Engineer: The target is a coiled coil domain-containing protein from Vibrionaceae: MQRQEMIDKLHNRLQDWNQEIDKLEEKANVASANAKAEYRESIEHLRARKEQAKTRINELQHASDDAWDDIKQGAEQALTSLKDAYDSAKQKF

The starting antibody Fv, with its heavy chain (HC) and light chain (LC) each numbered sequentially, is: VH: QITLKESGPTLVKPTQTLTLTCTFSGFSLSSPVFKISWIRQPPGKALEWLASINHDDNKFYNPSLKSRLTVTKDTSKNQVVLTMTNMDPVDTATYYCARERSGTFDYWGQGTLVTVSS VL: DIQMTQSPSSLSTSVGDRVTITCRASQDIKFDLAWYQQKPGKAPKLLIYDDIFLGSGVASRFSGSGSGTDFTFTISSLQPEDVATYFCQQGRDLPLTFGQGTKLEIK

Analyst: All structures here are computer models, and the effects on binding are predicted from them rather than measured.

Engineer: The first trial is LC D93E, in CDR-L3. Does the binder hold the target more or less avidly?

Analyst: Apparently neither; predicted binding looks unchanged. Aspartate and glutamate both form a salt bridge with target K90, so the extra length seems to add little. The start remains the running best.

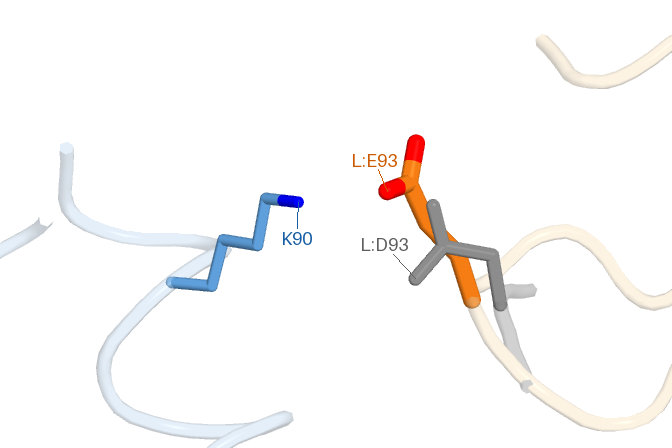
LC D93E beside target K90, with the old side chain gray, the new one orange and the target blue. These views use one predicted model apiece and draw its polar contacts as dashes; the description keeps to bonds found in a majority of the models.

Engineer: How does HC N58L, in CDR-H2, change affinity?

Analyst: It raises predicted affinity, and this variant becomes the running best. The asparagine has no stable partner, whereas leucine rests against target D84. HC F60 also gains contact with target S88, and HC R101 no longer sits near the like charge of target K72. Closer packing and less repulsion may both help.

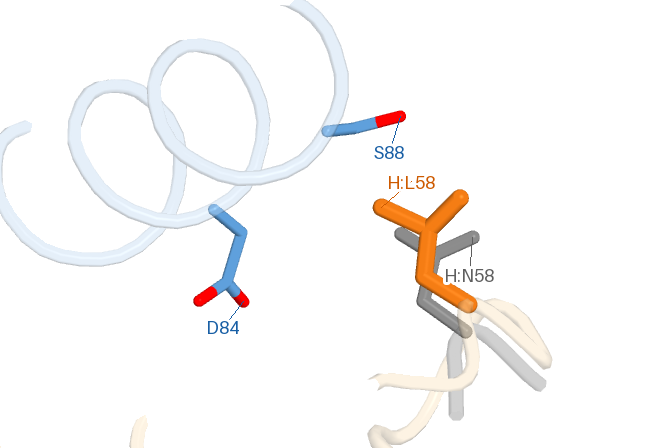
HC N58L with target D84 and S88.

Engineer: True or false: HC V33R, in CDR-H1, binds less tightly than the running best.

Analyst: True, far less tightly in the prediction. Valine lies against target E76 and Q77, while the arginine variant cannot be placed reliably. A positive charge near E76 sounds attractive, but arginine may be too bulky here. Valine stays.

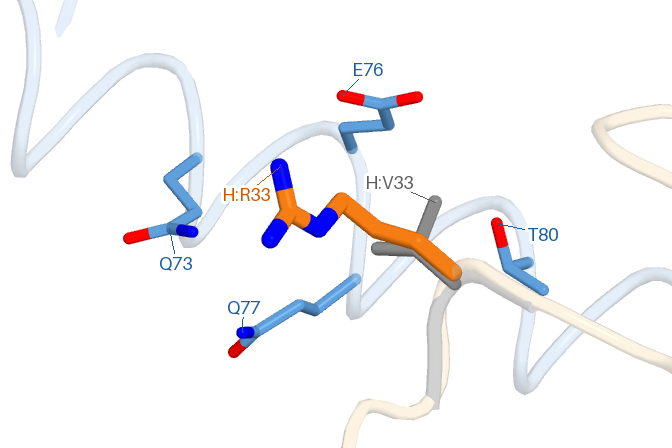
HC V33R laid onto the earlier pose, with target Q73, E76, Q77 and T80.

Engineer: After HC N54D, in CDR-H2, is binding more or less avid?

Analyst: Much less avid, the model suggests. Asparagine hydrogen-bonds to target D84, and with aspartate no dependable binding arrangement emerges. The likely trouble is replacing a hydrogen-bond donor with a negative charge facing another. Asparagine is kept.

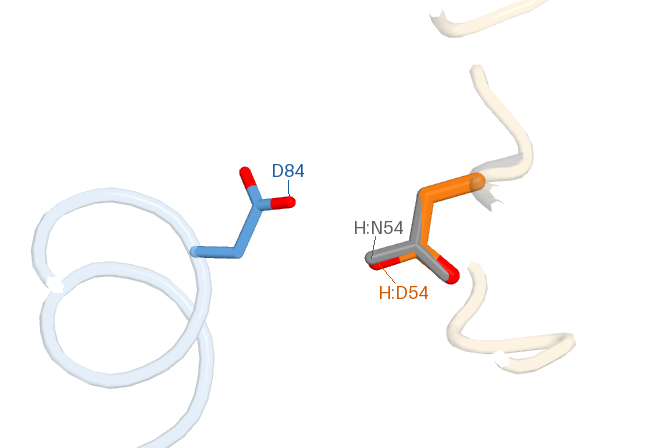
HC N54D laid onto the earlier pose, with target D84.

Engineer: What does HC L58K do to affinity?

Analyst: Computed affinity stays about the same. In place of leucine's packing against target D84, lysine hydrogen-bonds to the backbone of target Q91. The binder also adopts a different pose, so the tie doesn't show that the side chains are interchangeable. The running best keeps leucine.

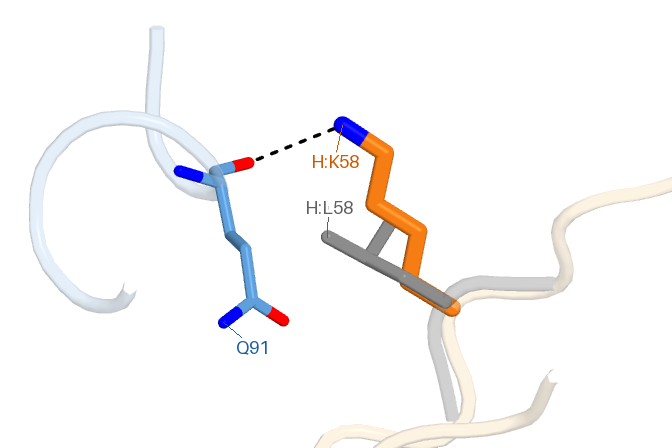
HC L58K with target Q91, the old binder laid onto the new pose.

Engineer: True or false: LC L94F, in CDR-L3, loosens binding.

Analyst: True, it is predicted to bind less tightly. Leucine sits against target D87, but phenylalanine finds no lasting contact. The binder shifts, and HC N54 and F60 lose their contacts with target D84, as HC V33 does with target E76. The ring may fit poorly in leucine's space, so leucine remains.

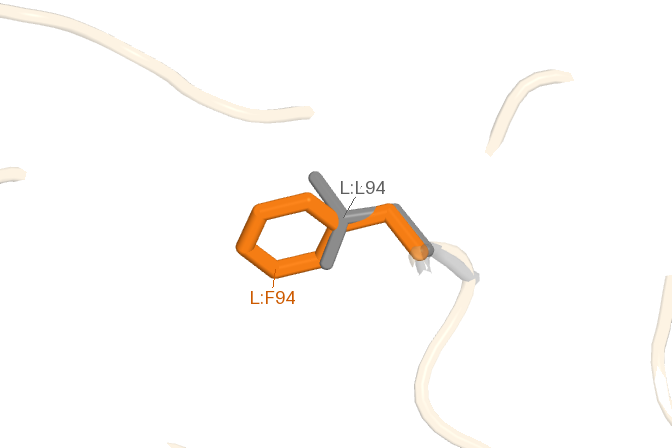
LC L94F, the old binder laid onto the new pose, with no target residue close enough to draw.

Engineer: With HC F60Y, in CDR-H2, does the antibody bind more or less avidly?

Analyst: Far less avidly, by the prediction. Phenylalanine lies across target D84, D87 and S88, whereas the tyrosine variant has no trustworthy placement. Perhaps the added hydroxyl lacks room or is costly to bury. Phenylalanine is retained.

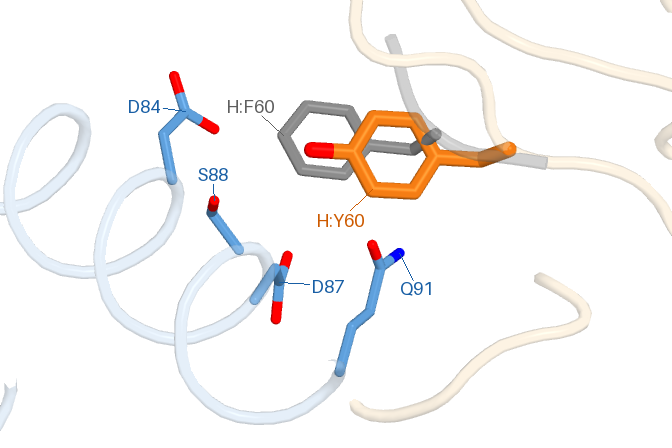
HC F60Y with target D84, D87, S88 and Q91.

Engineer: How does affinity respond to LC F53M, in CDR-L2?

Analyst: It is expected to rise, and the substitution joins the running best. Phenylalanine touches target K9, while methionine meets target M1, and the salt bridge from LC D32 to target R13 is lost. A flexible side chain may settle more easily here, but these contacts don't clearly explain the gain.

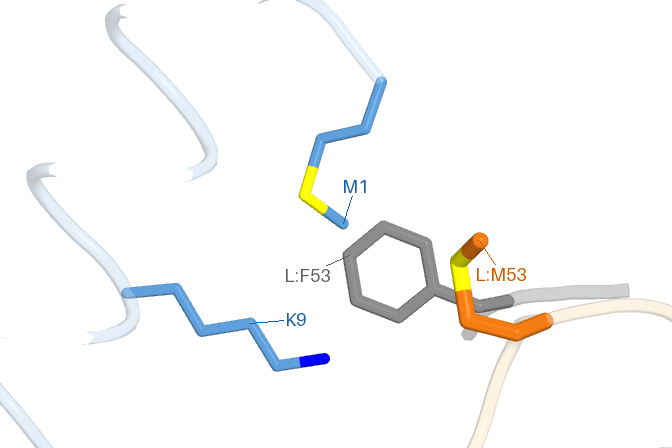
LC F53M with target M1 and K9.

Engineer: True or false: HC S102T, in CDR-H3, binds less tightly than the running best.

Analyst: False; modelled binding is tighter, so threonine is carried forward. Serine only grazes target E76, and threonine has no consistent target contact. Elsewhere, LC I52 gains packing against target L10 and R13. The benefit may be indirect, perhaps through the branched side chain shaping its loop.

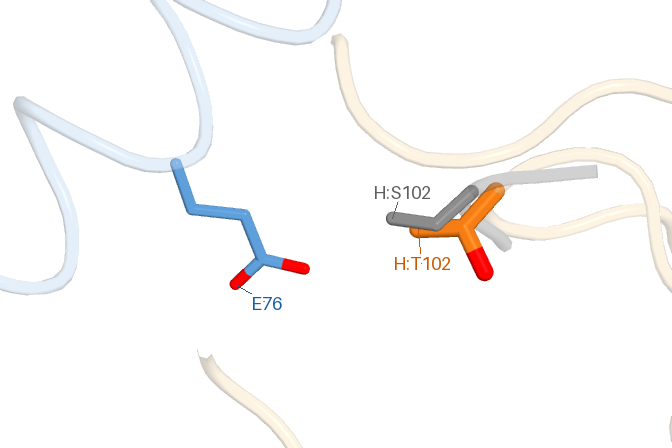
HC S102T with target E76.

Engineer: After HC V33Y, is the target bound more or less avidly?

Analyst: Less avidly, according to the model. Tyrosine keeps valine's contacts with target E76 and Q77, reaches target Q73 and hydrogen-bonds to E76. However, LC I52 loses target L10 and R13. Together with the arginine trial, this suggests that a large residue here disturbs the wider fit. Valine stays.

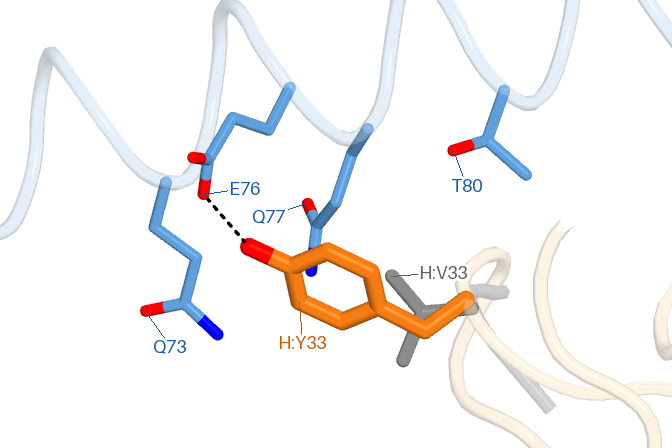
HC V33Y with target Q73, E76, Q77 and T80.

Engineer: How does HC R101Q, in CDR-H3, change affinity?

Analyst: It lowers predicted affinity sharply. Arginine forms a salt bridge with target E76, while neutral glutamine has no regular partner. The pose moves, separating HC V33 from target E76 and LC I52 from target L10 and R13. The charge pair probably anchors the binder, and arginine is kept.

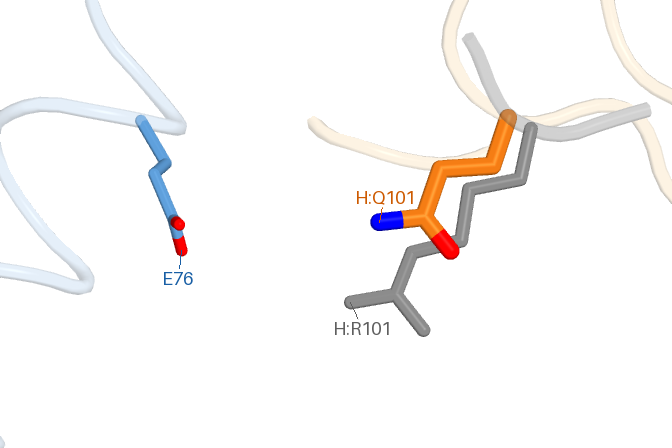
HC R101Q with target E76.

Engineer: True or false: HC L58K, now alongside LC M53 and HC T102, weakens binding.

Analyst: True, and the predicted loss is large. Leucine packs against target D84, but this time the lysine variant finds no convincing pose. Its earlier tie came with a different pose, which the intervening substitutions may disfavor. Leucine remains.

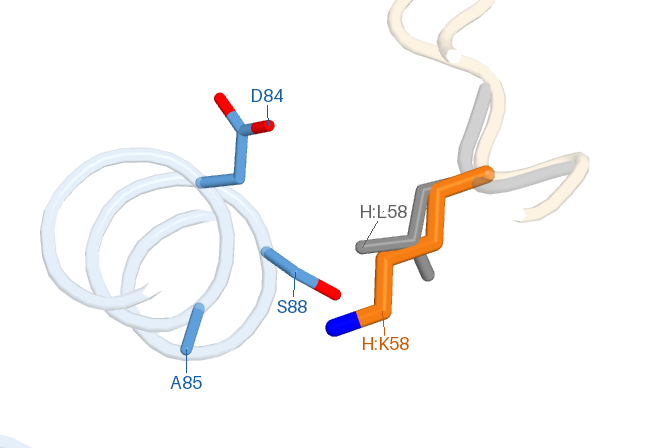
HC L58K laid onto the earlier pose, with target D84, A85 and S88.

Engineer: Does LC I52V, in CDR-L2, make binding more or less avid?

Analyst: Less avid, in the model. Isoleucine nestles against target M6, K9, L10 and R13. Valine, one carbon smaller, holds none of them steadily, and a salt bridge gained between LC D50 and target R13 apparently fails to compensate. Reach seems to matter, and isoleucine stays.

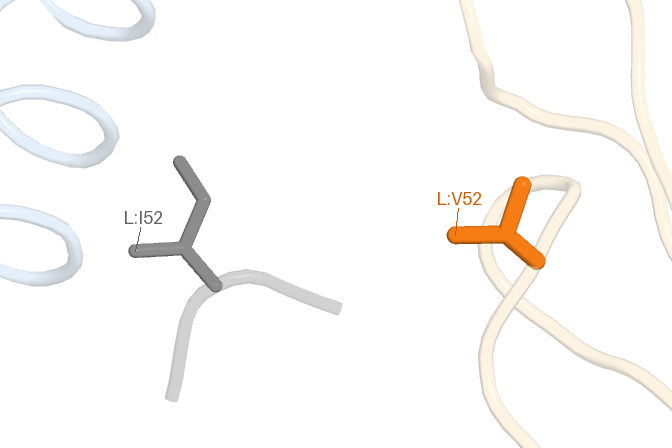
LC I52V, the old binder laid onto the new pose, with no target residue near enough to draw.

Engineer: What happens to affinity with LC K30T, in CDR-L1?

Analyst: It is predicted to fall steeply. Lysine only brushes target D16, and threonine makes no persistent contact. The binder shifts: HC T102 meets target E76 and LC F31 meets target K9, while LC I52 leaves target L10 and R13. So faint a lysine contact hardly explains the drop, though longer-range attraction to the acidic patch might. Lysine is retained.

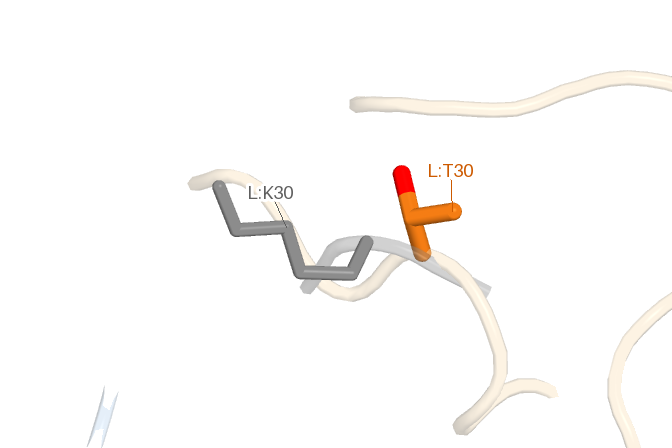
LC K30T, the old binder laid onto the new pose, with no target residue within drawing range.

Engineer: True or false: HC K35H, in CDR-H1, binds less tightly than the running best.

Analyst: True; computed binding is far weaker. Lysine's salt bridge with target D84 becomes a hydrogen bond from histidine, which is mostly uncharged at neutral pH. LC D50 gains a salt bridge with target K9, but LC I52 loses target L10 and R13. A full positive charge seems important here, so lysine stays.

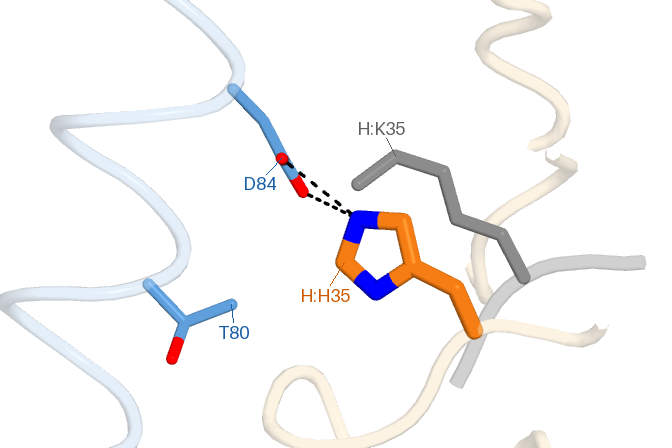
HC K35H with target T80 and D84.

Engineer: Which design is best overall?

Analyst: The one combining HC N58L, HC S102T and LC F53M. Its predicted binding is far better than the start's, with moderate confidence in the modelled interface. Its sequence is: VH: QITLKESGPTLVKPTQTLTLTCTFSGFSLSSPVFKISWIRQPPGKALEWLASINHDDLKFYNPSLKSRLTVTKDTSKNQVVLTMTNMDPVDTATYYCARERTGTFDYWGQGTLVTVSS VL: DIQMTQSPSSLSTSVGDRVTITCRASQDIKFDLAWYQQKPGKAPKLLIYDDIMLGSGVASRFSGSGSGTDFTFTISSLQPEDVATYFCQQGRDLPLTFGQGTKLEIK

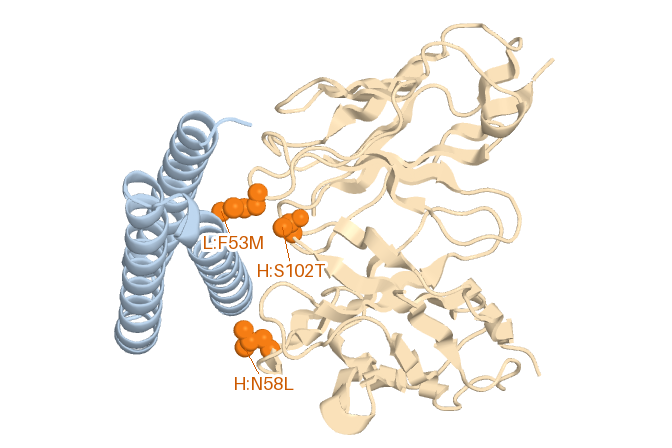
The whole final complex, with the target pale blue, the binder pale orange and the side chains that differ from the start as orange spheres.

Engineer: What does this target want from a binder?

Analyst: The predictions favor matching the charges on its helices and packing closely around them. Target D84 takes a positive lysine at HC 35, a neutral hydrogen-bond donor at HC 54, and leucine and phenylalanine at HC 58 and 60. Target E76 takes arginine at HC 101 and compact valine at HC 33. Threonine at HC 102 seems to help indirectly.

On the light chain, they favor isoleucine at LC 52, lysine at LC 30 and leucine at LC 94. Methionine is preferred at LC 53, where in the final model it touches target L10 and K72 and makes a backbone hydrogen bond to K72. Either acid serves at LC 93, opposite target K90. That model also pairs LC D32 with target R13, and LC R92 with target D16 and E20, though no trial changes those positions.

The predictions argue against removing the positive charges at HC 35, HC 101 or LC 30, putting an acid at HC 54 or lysine at HC 58, shortening LC 52, or enlarging HC 33, HC 60 or LC 94.